The target is the ribonuclease P protein component from Hahella.

Target sequence: MSTYEFPRSLRLLKPGDFRNVFEQAEYKAGHPALLLLARSNQCNCPRLGLVIAKRNVKLSTGRNRVKRIIRDRFRLQQHQLPPIDIVVIARRPLADIDNAELHQCMVKLLAKLSRQYESNPPDRSSSSTA

Starting nanobody, numbered sequentially along the chain: QVQLVESGGGLVQAGGSLRLSCAASGLTDDNYYMAWFRRAPGKEREFVAAILLLLGFTYYADSVKGRFTISRDHAKNTVSLQMNSLRPEDTAVYYCAALEGIEFPRIFRAENMDYWGQGTRVTVSA

Computed backbone of the complex, before any changes:
Amino acid sequence: MSTYEFPRSLRLLKPGDFRNVFEQAEYKAGHPALLLLARSNQCNCPRLGLVIAKRNVKLSTGRNRVKRIIRDRFRLQQHQLPPIDIVVIARRPLADIDNAELHQCMVKLLAKLSRQYESNPPDRSSSSTA
Amino acid sequence: QVQLVESGGGLVQAGGSLRLSCAASGLTDDNYYMAWFRRAPGKEREFVAAILLLLGFTYYADSVKGRFTISRDHAKNTVSLQMNSLRPEDTAVYYCAALEGIEFPRIFRAENMDYWGQGTRVTVSA
């Protein structure tokens, strides 16, 4: 039975996890307000990490708003995403994007990552055992 | 237009320390790597250190790791190179450089940098 929760197992929590995706990204999706970088993982699920710097979203309430929306879209689409680690990086215009626009942006960017994965899957994805 | 101006070069005794600064203007966002390269007499420019402005990730050549520290002062829009435990082999002209984008280049090559400063001379005497 599928769930739509966002447990710690779907989160990038260690600095090394962020650095690994950043330095060895296999997939990329960009927007003026957001950049998504991704890399295949050895998990059976997608994982999410956020980089929402204060210099790009000044107010803490604004940072909490954008984090909530991004996590919500990821949570709702988790079963359609390939097994990739995704880092979402805020750019300065992000503070000015309303909720509906941010939701739509995330839908499009996540779909773009999925298409890239399908077009160029990792060599070792089939070698994993269930 | 991006412009880079180095400062802080000079003469220092072996074992000493020196701090270089690079003032950057014309950067409209943090989507850059800022880097230091150096050219010793009779040699090609070599990578020293880099920082990704957006995330603060730092990178160092093996020859300087543990001795040099690259950092950013966001308030002053400057990047600094703190050089400790200097050796005569560190004598070179040091150049500030910038690479537009946030994709990791895997190797920092001089020919791939988009912008350059004019350089500042560092001389380390025995």

All structures and outcomes here are computed predictions, and none has been checked by experiment.

## Positions 54 and 59

What happens with L to W at position 54 and Y to F at position 59, both in the binder's CDR2?

Prediction: Computed binding goes down. In the parent sequence, the best design so far, L54 rests against target I89 and Y59 hydrogen bonds to target E23. Tryptophan adds bulk and phenylalanine lacks the hydroxyl, so either could be responsible. The variant has no reliable modelled position on the target and is dropped.

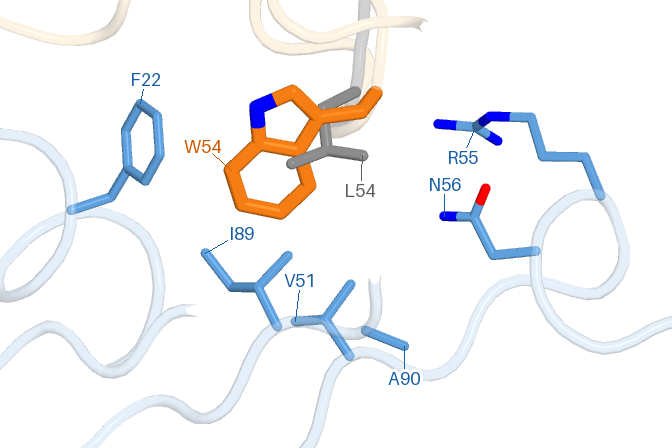
L to W at position 54, overlaid on the parent pose near target F22, V51 and I89, with the old side chain gray, the new one orange and target residues blue. Each close-up shows one of several predicted models, with close polar atoms joined by dashes; the discussion ignores those that don't recur across predictions.

## Positions 54 and 102

What if L to W at position 54 comes with I to G at position 102, in CDR3?

Prediction: Predicted binding is weaker. Binder I102 lies against target F22 and L35, and glycine has no side chain to replace it. The new arrangement is uncertain, and the effect of this loss cannot be separated from that of the tryptophan.

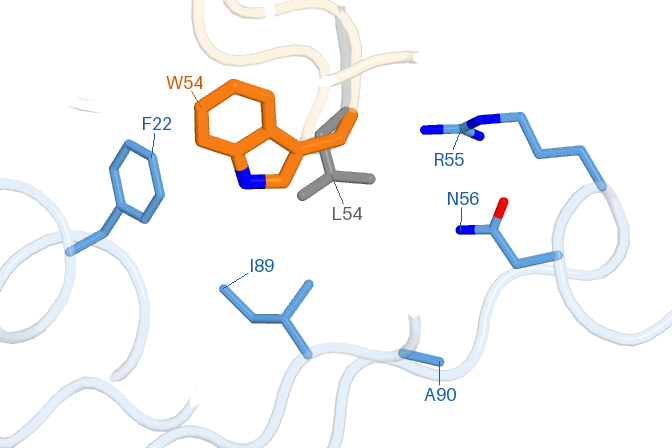
L to W at position 54, overlaid on the parent pose near target F22, R55 and I89.

## Positions 54 and 57

How do L to D at position 54 and F to Y at position 57 fare?

Prediction: The pair reduces predicted binding. Aspartate puts a charge where leucine meets the nonpolar target I89, while tyrosine adds a hydroxyl to a ring that contacts target R19 and F22. Added polarity may suit this patch poorly, though there is no dependable structure to check.

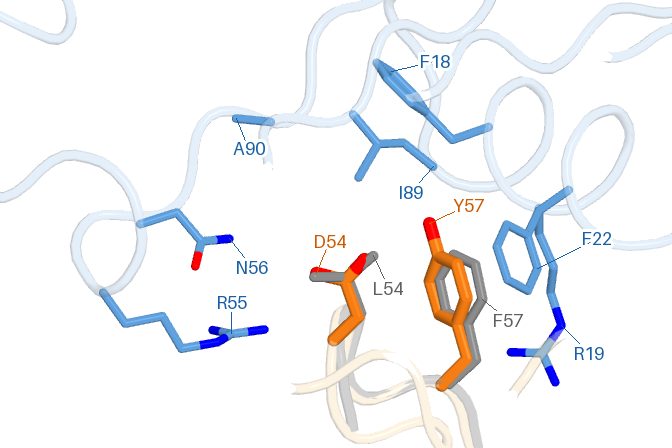
L to D at position 54 and F to Y at position 57, overlaid on the parent pose near target R19, F22 and I89.

## Position 103

Does E to D at position 103, in CDR3, matter?

Prediction: Predicted binding is essentially unchanged. Binder E103 forms a salt bridge with target K28, whereas the shorter aspartate holds no consistent contact. Binder T58 also loses its backbone hydrogen bond to target R19, but new packing against target F18, F22 and L37 may compensate. The parent sequence stays.

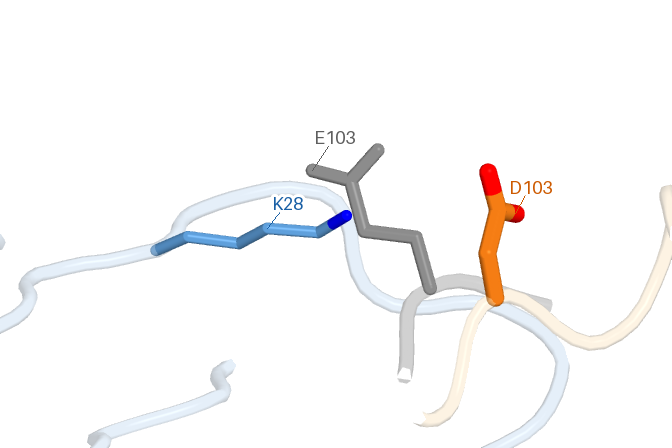
E to D at position 103, beside target K28.

## Position 57

What does F to N at position 57 do?

Prediction: Modelled binding is weaker. A small polar amide probably cannot cover target R19 and F22 as the phenyl ring does, although the variant's own contacts are too uncertain to read.

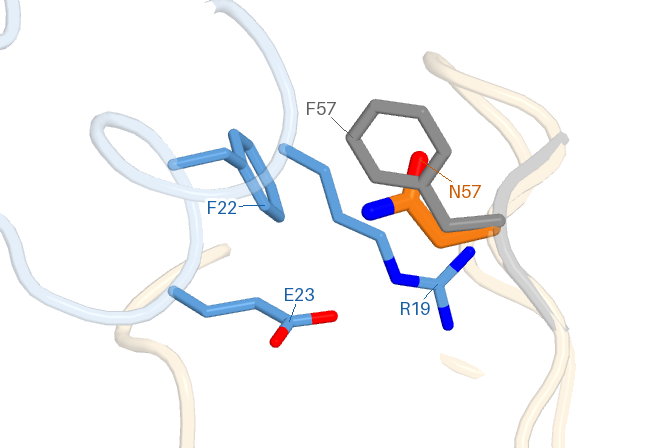
F to N at position 57, overlaid on the parent pose near target R19, F22 and E23.

## Positions 28 and 31

What about T to P at position 28 and N to I at position 31, both in CDR1?

Prediction: Predicted binding is stronger, and both edits enter the parent sequence. Binder T28 and N31 only graze target R92 and R91, respectively. Now P28 makes a backbone hydrogen bond to R92 and I31 packs against R91.

Proline may steady the loop, and isoleucine may suit arginine's hydrocarbon stem, but neither is tested alone. Elsewhere, binder R72 no longer sits near the like-charged target R55, and binder L54 loses contact with target I89.

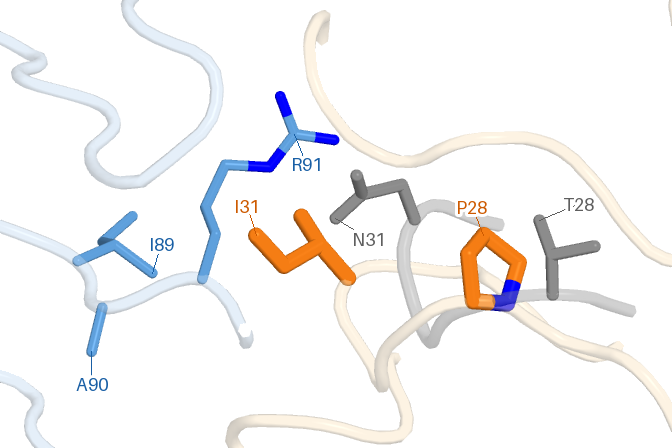
T to P at position 28 and N to I at position 31, with target I89, A90 and R91.

## Positions 30 and 52

What follows from D to S at position 30, in CDR1, and L to D at position 52, in CDR2?

Prediction: Computed binding goes down sharply. In the parent sequence, D30 touches target R55 and L52 sits against target F22. Placing a carboxylate by that ring is plausibly costly, but the variant cannot be placed reliably and the serine may contribute.

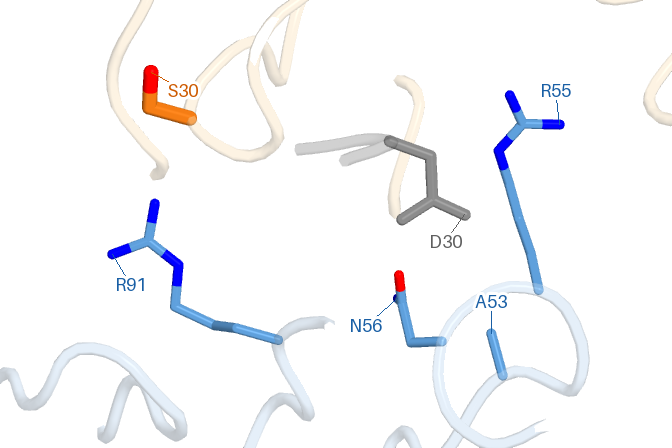
D to S at position 30, overlaid on the parent pose near target R55, N56 and R91.

## Positions 57 and 104

How does the design respond to F to Y at position 57 with F to P at position 104?

Prediction: Predicted binding is greatly reduced. Binder F57 contacts target R19 and F22, and binder F104 leans on target E23. Proline removes a ring and could reshape CDR3, while tyrosine brings a hydroxyl to accommodate. Without a trustworthy structure, the cause stays open.

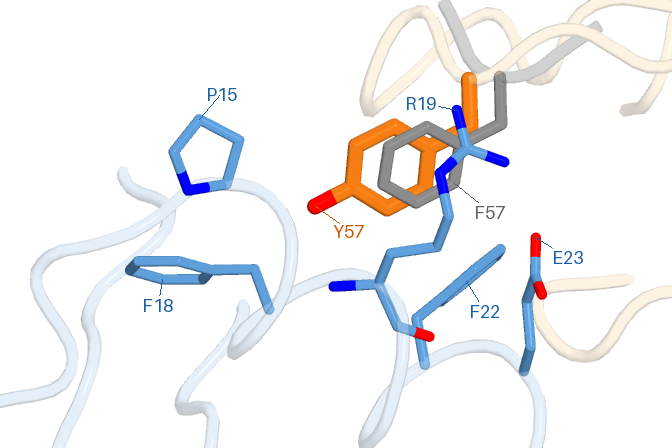
F to Y at position 57, with target F18, R19 and F22.

## Position 58

What is the effect of T to P at position 58, in CDR2?

Prediction: Computed binding goes up, and the edit is carried forward. Both residues make a backbone hydrogen bond to target R19. The gains appear elsewhere, as binder L54, L55 and I102 pick up target F22, F18 and L37, respectively. Proline may hold the loop in a shape that packs better.

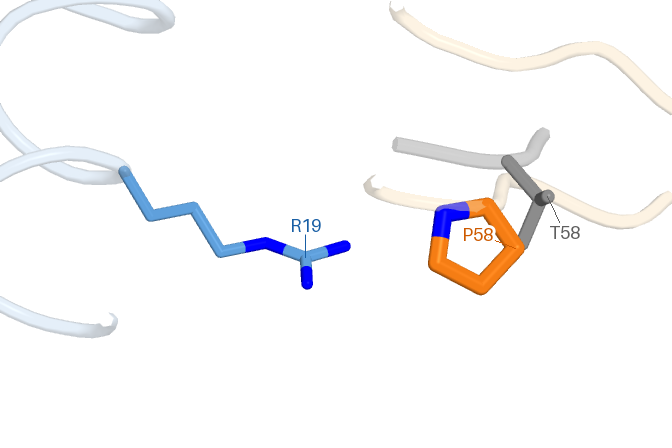
T to P at position 58, beside target R19.

## Position 52

What happens with L to Y at position 52?

Prediction: This variant has far weaker predicted binding. Leucine fits against target F22, and a larger, rigid ring may crowd that spot. This is an inference, since the variant's placement is uncertain.

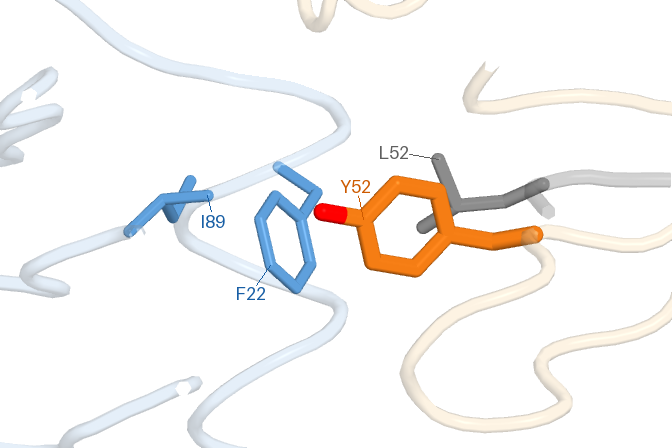
L to Y at position 52, with target F22 and I89.

## Positions 27 and 55

How do L to K at position 27, in CDR1, and L to H at position 55, in CDR2, fare?

Prediction: Modelled binding falls steeply. Binder L27 only brushes target R92, while binder L55 nestles among target F18, F22 and V51. Histidine may be too polar for that cluster, and lysine could repel the arginine. No clear bound arrangement emerges to distinguish the two.

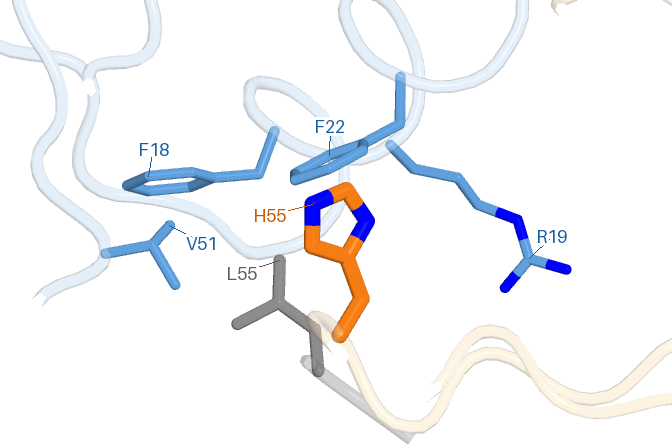
L to H at position 55, overlaid on the parent pose near target F18, F22 and V51.

## Positions 27 and 29

What about L to Q at position 27 with D to Y at position 29, both in CDR1?

Prediction: Computed binding stays about level, so neither edit is kept. Binder Q27 makes no lasting contact. Binder Y29 gives up aspartate's salt bridges to target R91 and R92, but still packs against R92 and adds a backbone hydrogen bond to target R55. These and other shifts appear to cancel.

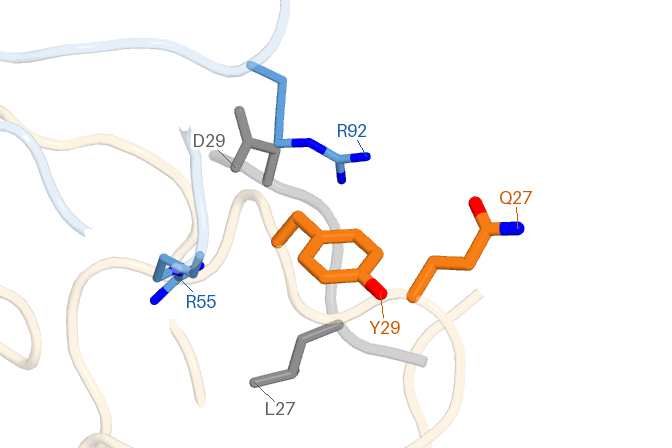
L to Q at position 27 and D to Y at position 29 near target R55 and R92, with the old binder overlaid on the new pose.

## Position 57 again

What does F to E at position 57 do?

Prediction: Predicted binding is much weaker. In this parent sequence, F57 covers target P15, F18 and R19. Glutamate could in principle pair with the arginine, yet no convincing complex results. Together with the asparagine variant, this suggests that the site favors a broad nonpolar surface.

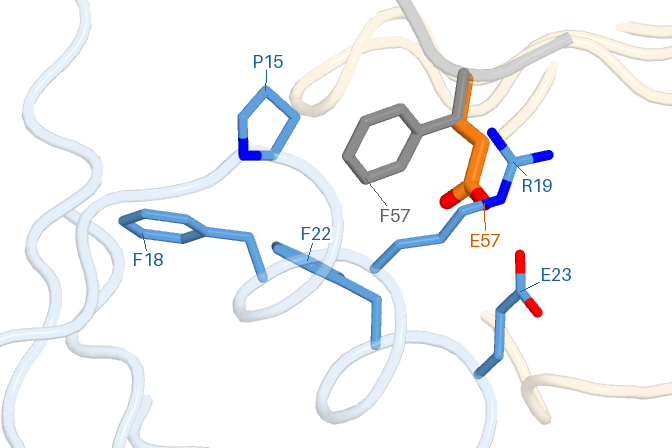
F to E at position 57, overlaid on the parent pose near target P15, F18 and R19.

## Position 55

Does L to M at position 55 matter?

Prediction: Predicted binding is improved, and M55 joins the parent sequence. It touches the same target residues as leucine, F18, F22 and V51, so the contacts alone do not explain the gain. Its flexible, unbranched chain may fit among them more comfortably.

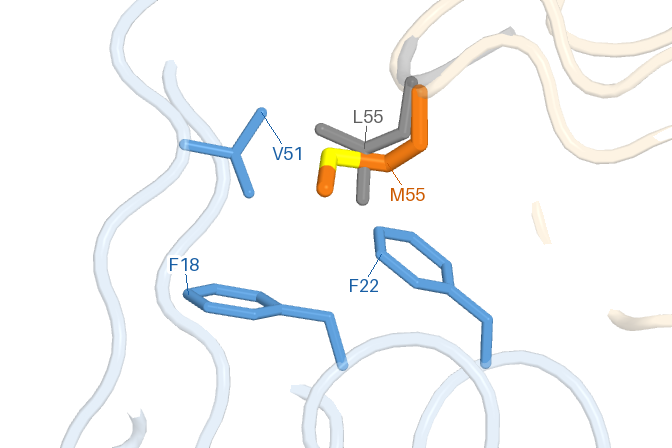
L to M at position 55, with target F18, F22 and V51.

## Positions 52 and 59

What follows from L to F at position 52 and Y to N at position 59?

Prediction: There is a large drop in computed binding. Binder F52 still meets target F22, but binder L54 and M55 both lose that ring, and L54 also leaves target I89. Binder N59 only skims target R19 and E23, without tyrosine's hydrogen bond. New contacts, including binder Y33 against target F22, evidently do not compensate. As with tyrosine at 52, crowding is a plausible cause.

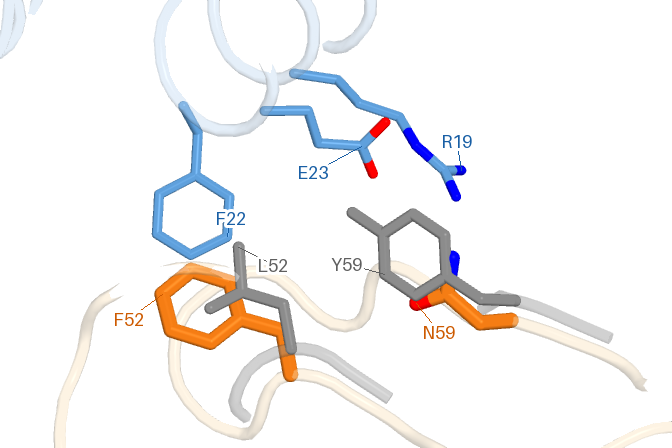
L to F at position 52 and Y to N at position 59, with target R19, F22 and E23.

## Positions 59 and 113

What if Y to N at position 59 comes with M to Y at position 113, in CDR3?

Prediction: Predicted binding is stronger, and both edits are kept. Binder N59 retains the hydrogen bond to target E23 without tyrosine's packing. Neither residue at 113 has a consistent target contact, and binder I102 loses target I89, so the contacts leave the gain unexplained. Since asparagine is tolerated here, F52 looks the likelier problem in the previous variant.

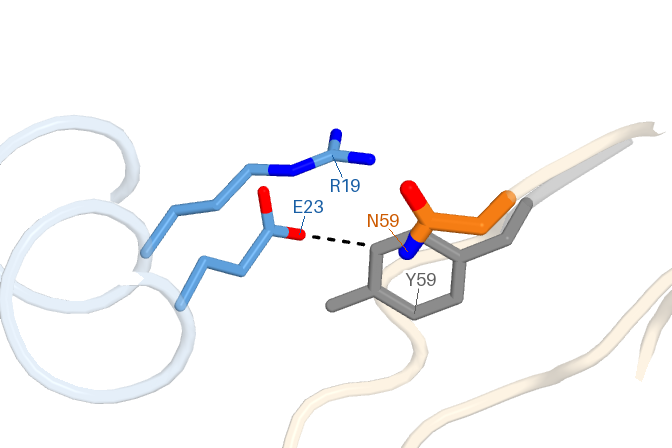
Y to N at position 59, with target R19 and E23.

## What the predictions favor

The best design has far stronger predicted binding than the start and carries P28, I31, M55, P58, N59 and Y113.

Final sequence: QVQLVESGGGLVQAGGSLRLSCAASGLPDDIYYMAWFRRAPGKEREFVAAILLLMGFPNYADSVKGRFTISRDHAKNTVSLQMNSLRPEDTAVYYCAALEGIEFPRIFRAENYDYWGQGTRVTVSA

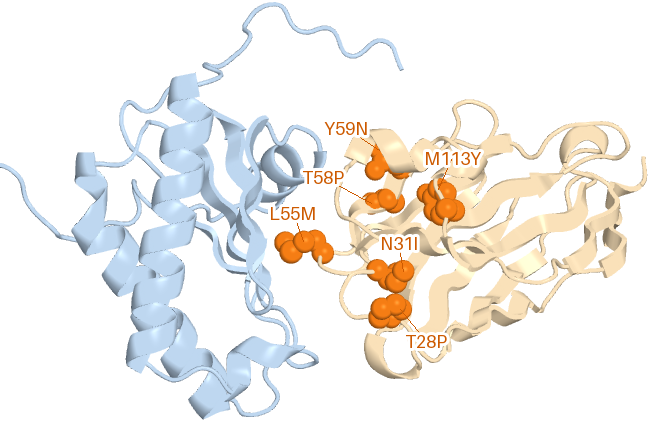
The whole final complex, with the target pale blue, the binder pale orange and side chains that differ from the start as orange spheres.

The predictions favor nonpolar cover for target F22 and its neighbours, supplied by binder L52, L54, M55, F57 and I102. Shape appears to matter too: leucine is preferred at 52, methionine at 55 and phenylalanine at 57. Proline at 58 is favored, as is the pairing of P28 with I31.

Around this core, binder P58 makes a backbone hydrogen bond to target R19. Target E23 takes a hydrogen bond from tyrosine or asparagine at 59 and packing from binder F104. Binder D29 and E103 form salt bridges with target R92 and K28, respectively, though variants lacking either have similar predicted binding.

The predictions argue against aromatic rings at 52 and polar or charged replacements at 57. Less directly, because these edits come in pairs, they also discourage aspartate at 52 or 54, tryptophan at 54, histidine at 55, glycine at 102 and proline at 104.